# Designing a minibinder against a restriction endonuclease

The target is a restriction endonuclease from Enterobacterales.

Target sequence: RRHQRYRATAARVLGRLKTLPGDAHRLKYLRKINPYVFEELLLLALTQQGMTVIHNCCYSGDGGLDGQVVINGERWLIQAKRYGRTIRPAHIDAFGELLRREGCRGFFIHTGRTGPVSRARLTLWPDIELVSGQRLLKLLNGTLLTDELTRGERR

Starting binder sequence: EKVFGFTREELRAWIKEGTKDIDDDDIEPTKVVYKFFKDNGIEDNEDTDELFEALLDVFFELFILQ

The predicted pose of the binder on its target:
Amino acid sequence: RRHQRYRATAARVLGRLKTLPGDAHRLKYLRKINPYVFEELLLLALTQQGMTVIHNCCYSGDGGLDGQVVINGERWLIQAKRYGRTIRPAHIDAFGELLRREGCRGFFIHTGRTGPVSRARLTLWPDIELVSGQRLLKLLNGTLLTDELTRGERR
Amino acid sequence: EKVFGFTREELRAWIKEGTKDIDDDDIEPTKVVYKFFKDNGIEDNEDTDELFEALLDVFFELFILQ
């Protein structure tokens, strides 16, 4: 019942993001939504873009994997964190270790601010693709991954 | 017009009162809505979906568009 409500709320959030007057309002909204809604929102957006998405079956929040997405035949792990403020560097390290163990790349996606400590930590973890701010909004509206594919192809 | 027996003004007043002592950065819309349901003895089911959405609309007006 709550999972169905979170998915319904996520769909409503995607619709409302389109009607907001600017990106500042969009990020403000994303920083306030329920963390489980945010996780559902990301997976819903990727699914609507035609990506193959494998949803983690629980909302434990224990630092486990939130999901996986397949892009051009390559599996990426996804960790999504709804923050109101600056993210925790420990979460970057934990995700980096997970990616090293699994032998794949991953998206660390968050609504907060990265901050200088976490930014420095990312240089130690080249397999992490950090997505926040404007890039988060592009991921949600379907233009981030399309833009990267376009950059990699002649057009 | 009323939703599940409440006007929009009543929903707004409830949300304002229930969030007045919470740091703006810590106010979450779903938590606010479920607190409204709990405080008013309302079960979250298909019969109350319209009320749930109305509360989210009021939250949006109060905390996102302001």

All structures and binding effects here are computed predictions, not experimental measurements.

## The binder's acidic loop and neighboring helices

Q: Binder loop residue E28 only grazes target K32, I33 and N34. What does E28N do?

A: It underperforms the starting design in silico, so the start remains our reference. No reliable bound arrangement emerges. Losing negative charge near a lysine may matter in this setting, but the contacts cannot settle that.

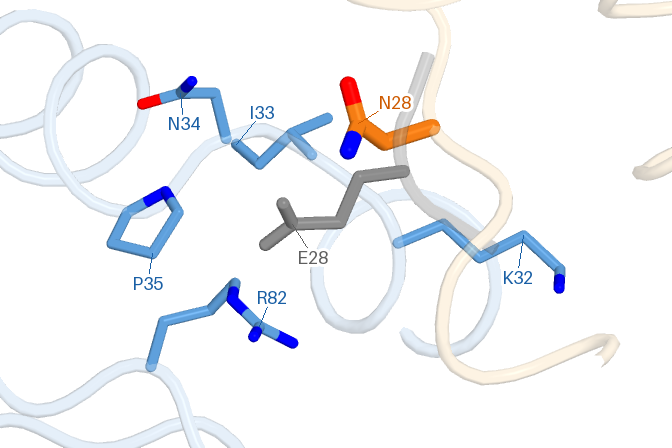
E28N near target K32, I33 and N34, with the old side chain gray, the new one orange and target residues blue. Dashes in these pictures mark polar contacts in a single prediction; the description keeps to bonds found in a majority of the models.

Q: On binder helix 3, F60 rests against target R16, L20 and Y29. How does F60V fare?

A: Computed binding goes up sharply, and this variant becomes the reference. V60 keeps target R16 and Y29 but leaves L20. Binder F59, I64 and L65 gain contact with target Y29, H25 and P21, respectively, while binder D26 loses its salt bridge to target R85. A smaller hydrophobic side chain probably lets the helix settle closer.

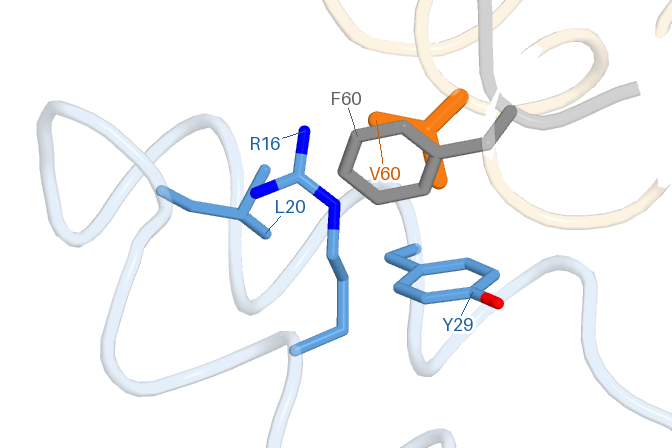
F60V beside target R16, L20 and Y29.

Q: Y34, on binder helix 2, lies against target R5. What follows from Y34E?

A: Computed binding is essentially unchanged, and the reference keeps tyrosine. E34 forms a salt bridge with target R2, which may offset the lost packing.

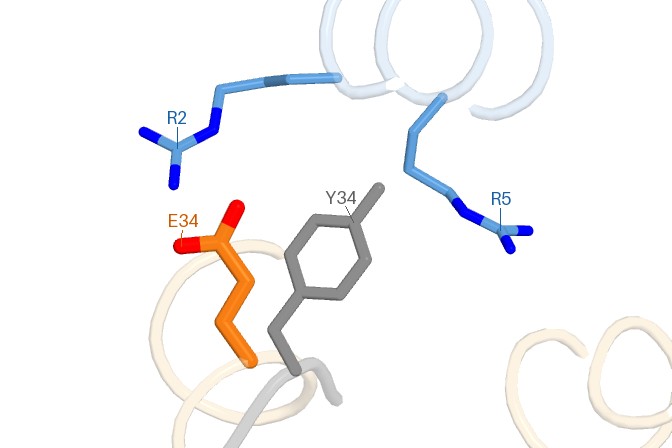
Y34E beside target R2 and R5.

Q: Binder V60 sits against target R16 and Y29. What about V60Y?

A: The change is predicted to destabilize the complex severely, so valine stays. The binder cannot be placed with confidence. As with phenylalanine, the aromatic ring may be too bulky for a close fit.

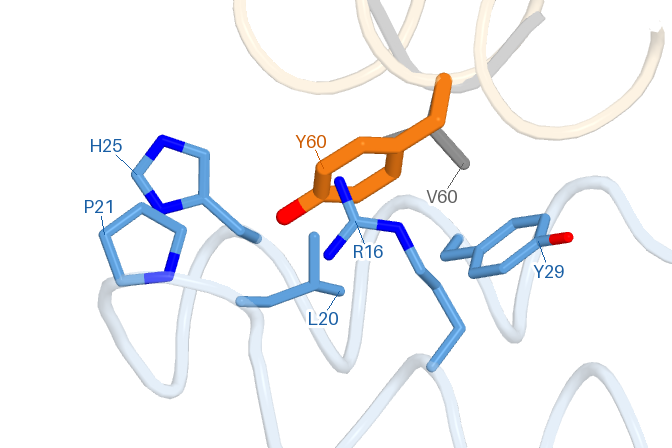
V60Y, overlaid on the earlier design's pose, near target R16, L20, H25 and Y29.

Q: And V60Q, at that same contact with target R16 and Y29?

A: This variant underperforms by a wide margin in silico and is dropped. Its binding geometry is uncertain, but glutamine is longer than valine and its amide is costly to bury, suggesting that the site prefers something both compact and nonpolar.

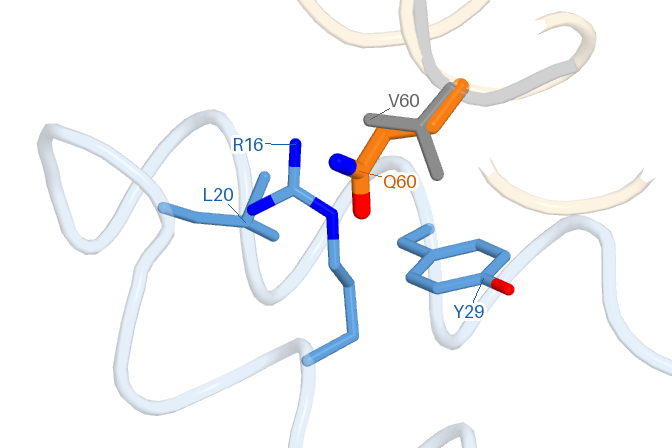
V60Q, overlaid on the earlier design's pose, near target R16, L20 and Y29.

Q: Binder T30, on helix 2, lightly brushes target Y6, T9, N34 and V37. What happens with T30D?

A: It is predicted to stabilize the complex and joins the reference. D30 packs against target T9, and binder P29, E53 and V60 gain contact with target Y29, R16 and L20, respectively. Binder D44 and D49 lose their salt bridges to target R5. A short acid plausibly suits this basic surface, though the benefit could come from the wider shift.

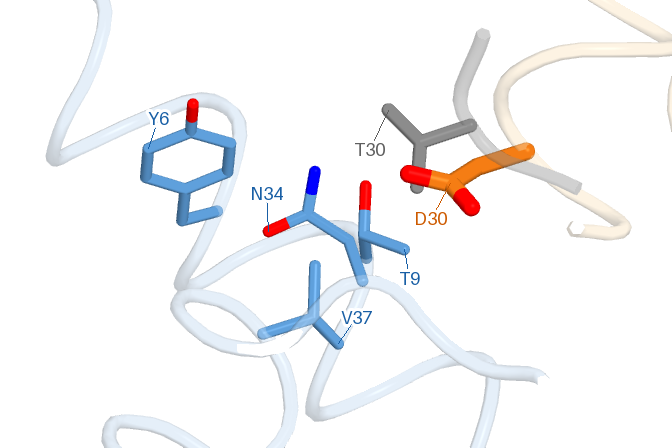
T30D among target Y6, T9, N34 and V37.

## The helical face

Q: Near the end of binder helix 3, I64 nestles among target H25, K28, Y29 and K32. What does I64L do?

A: Computed binding goes down steeply, and isoleucine is retained. The variant yields no trustworthy docked structure. Leucine has the same volume but branches farther from the backbone, so shape probably matters here.

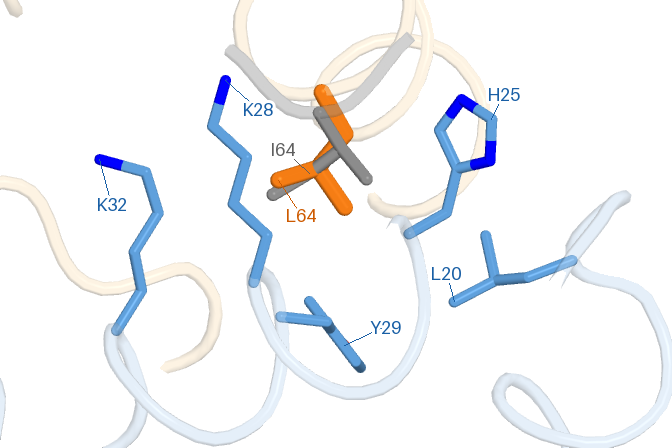
I64L among target L20, H25, K28, Y29 and K32.

Q: Binder E53, on helix 3, forms salt bridges with target R12 and R16. How does E53A compare?

A: It underperforms the reference in silico and is set aside. A53 still touches target R12 but cannot pair with its charge. Binder D44 and D49 regain target R5, while binder V60 loses target L20. In this setting, the recovered salt bridges apparently fail to cover the losses.

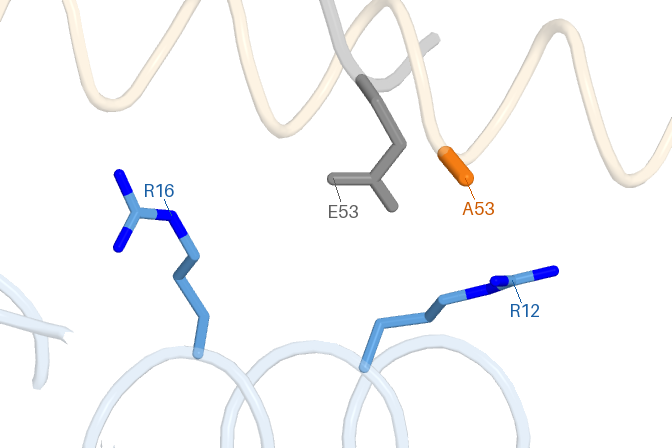
E53A beside target R12 and R16.

Q: Binder Y34 still leans on target R5. What does Y34E do now that the reference carries T30D?

A: This time it is predicted to destabilize the complex greatly, and Y34 stays. E34 makes a salt bridge to target R5, so its contacts alone do not explain the drop. Binder D30 lies about a helical turn away, and the acids may repel each other. A neutral change can become costly when a neighbor changes.

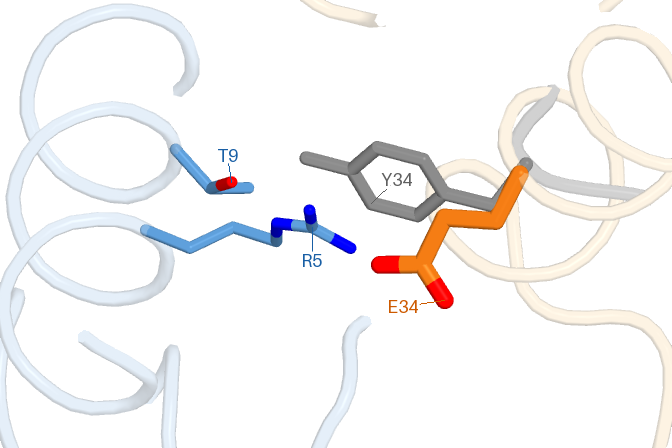
Y34E beside target R5 and T9.

Q: On binder helix 3, F59 presses against target Y29 and K32. What comes of F59L?

A: Computed binding goes down, so F59 remains. L59 holds no lasting contact with the target, and binder V60 loses target L20 and Y29. The ring probably supplies reach and a broad surface that leucine lacks.

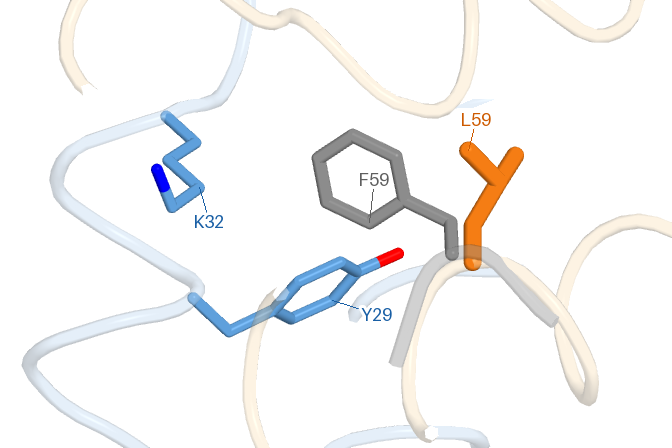
F59L beside target Y29 and K32.

## Where the loops meet the helices

Q: Binder E28 skims target K32, N34 and R82; binder P29, on helix 2, rests on target Y29, K32 and I33; and binder E53 pairs with target R12 and R16. What about E28N/P29A/E53A?

A: The combination outperforms the reference in silico, and all three changes carry forward. N28 packs against target K32, A29 makes a backbone-to-backbone hydrogen bond with that lysine, and A53 touches target R12. Binder D44 and D49 regain target R5, while binder D57 loses its salt bridge to target R16.

Unlike proline, alanine has a backbone NH to donate, which may explain the gain. Yet P29A is never tested alone, and the other changes each underperform singly, so credit belongs to the set.

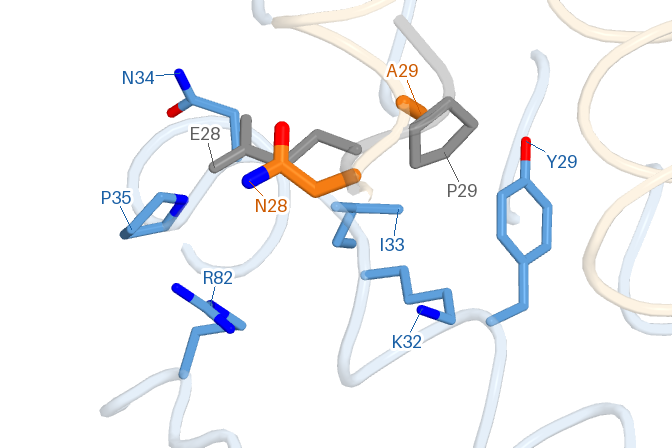
P29A and E28N near target Y29, K32, I33 and N34.

Q: Along binder helix 3, D49 pairs with target R5, L56 grazes target T9, R12 and Y29, and I64 contacts target L20, H25, K28 and Y29. How does D49V/L56H/I64V fare?

A: It is predicted to destabilize the complex, and none of it is kept. H56 hydrogen-bonds to target Y29, but V49 loses the salt bridge and V64 no longer reaches target K28. The losses may outweigh the new bond, although no single change can be blamed.

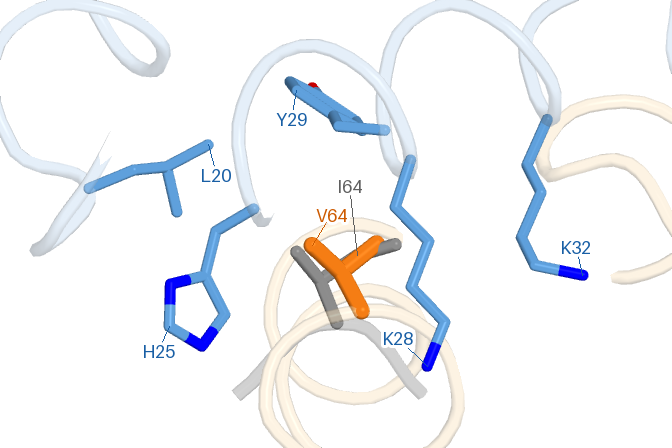
I64V among target L20, H25, K28, Y29 and K32.

Q: Binder D30 now touches and hydrogen-bonds to target N34. What is the effect of D30E?

A: The variant underperforms in silico, leaving aspartate in place. E30 makes the same contacts, so they offer no explanation. Perhaps the longer side chain gives up more freedom to form the same bond.

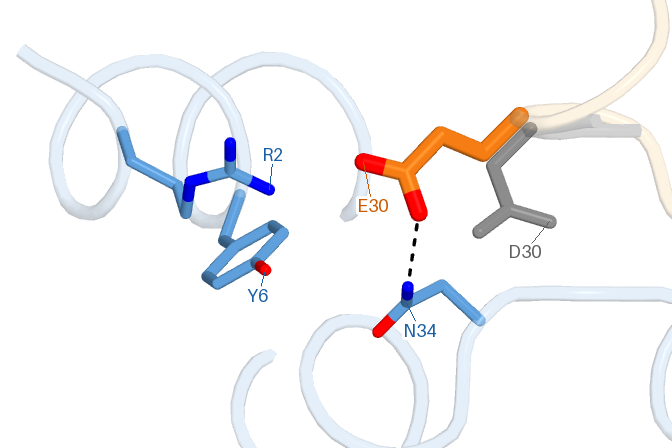
D30E near target R2, Y6 and N34.

Q: In the binder's acidic loop, D24 forms salt bridges with target K28 and K32, and D25 with target R85. On helix 3, binder D49 pairs with target R5. What does D24K/D25N/D49P do?

A: Computed binding goes far down, and the reference stands. K24 keeps a backbone hydrogen bond to target K32, but all those salt bridges vanish. Lost charge complementarity is a likely cause, and proline may also disturb the helix; this variant cannot separate the effects.

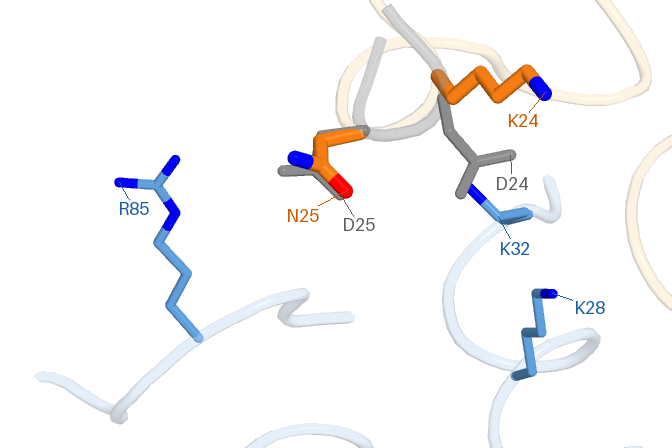
D24K and D25N near target K28, K32 and R85.

## Around target R5, Y29 and I33

Q: Binder Y34 now only brushes target R5, binder loop residue D44 forms a salt bridge with that arginine, and binder I64 contacts target L20, H25, K28 and Y29. What follows from Y34F/D44A/I64G?

A: The variant underperforms badly in silico and is discarded. No dependable arrangement of the complex is found. Glycine removes a hydrophobic side chain and favors helices poorly, while alanine removes a charge. Either could contribute, as could the missing tyrosine hydroxyl.

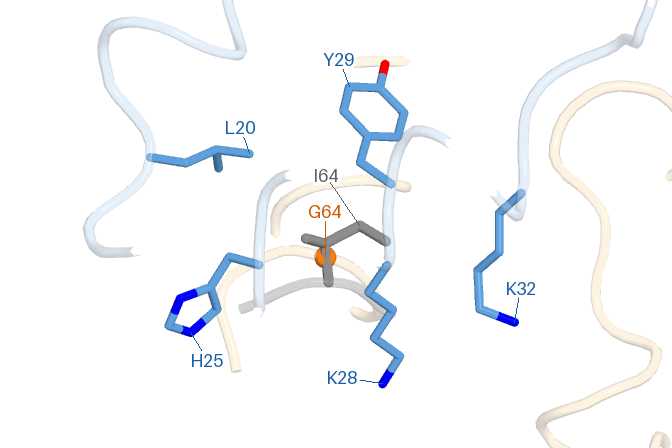
I64G, overlaid on the earlier design's pose, near target L20, H25, K28 and Y29.

Q: F52, on binder helix 3, lies against target R5. What happens with F52M?

A: Computed binding goes up, making this the reference. M52 itself only skims target T9, but binder A29 gains packing with target I33, and binder Y34 with target Y6 and N34. Binder I64 loses target L20. The benefit seems indirect: flexible methionine may let helix 2 seat more closely.

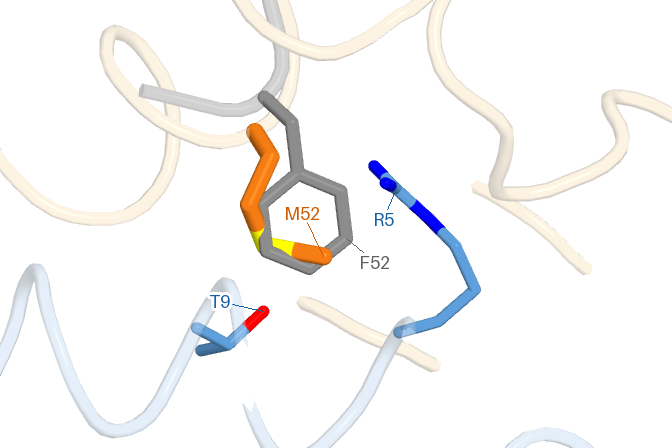
F52M near target R5 and T9.

Q: Binder A29 hydrogen-bonds to the backbone of target K32 and touches target I33. How does A29I compare?

A: Predicted stability stays about level, and alanine is retained. I29 preserves both interactions. Binder Y34 trades packing against target N34 for a hydrogen bond to target T9, and binder I64 regains target L20. The backbone may matter more here than side-chain size.

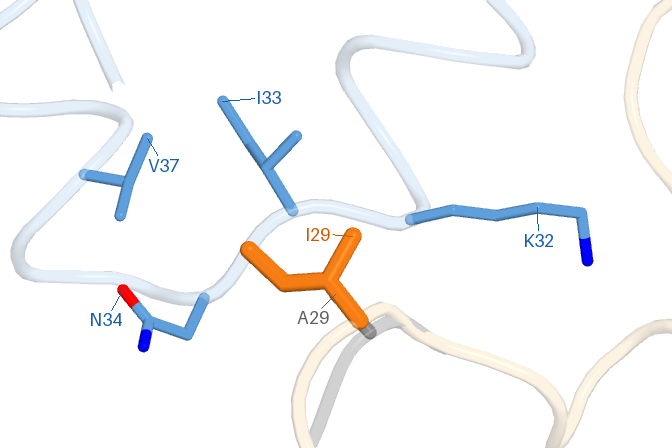
A29I near target K32, I33, N34 and V37.

## What this target wants from a binder

The best design overall carries E28N/P29A/T30D/F52M/E53A/F60V. It far outperforms the start in silico, and its interface is predicted with confidence.

Final binder sequence: EKVFGFTREELRAWIKEGTKDIDDDDINADKVVYKFFKDNGIEDNEDTDELMAALLDVFVELFILQ

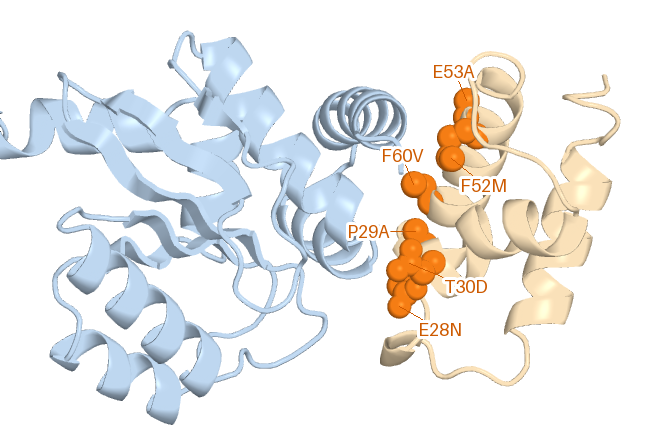
The final complex, with the target pale blue, the binder pale orange and side chains that differ from the start as orange spheres.

The predictions favor a closely fitted hydrophobic patch on binder helix 3, facing target Y29 and its neighbors R16, H25, K28 and K32. That means an aromatic ring at binder position 59, compact valine at 60 and isoleucine at 64.

They also favor acids opposite the target's basic residues: binder D24 against target K28 and K32, binder D25 against target R85, and binder D44 and D49 against target R5. These acids are changed only in combinations, so their individual worth is uncertain.

At the start of binder helix 2, the modelled preference is for a residue at 29 whose backbone can bond to target K32, and a short acid at 30 facing target N34. Binder Y34 and M52 suit this arrangement, while binder N28 and A53 are supported only as a set with A29.

On the binder, the predictions argue against bulky or polar residues at 60, leucine at 59 or 64, glutamate at 30, glutamate at 34 alongside D30, and removing several of the acids at 24, 25 and 49 together.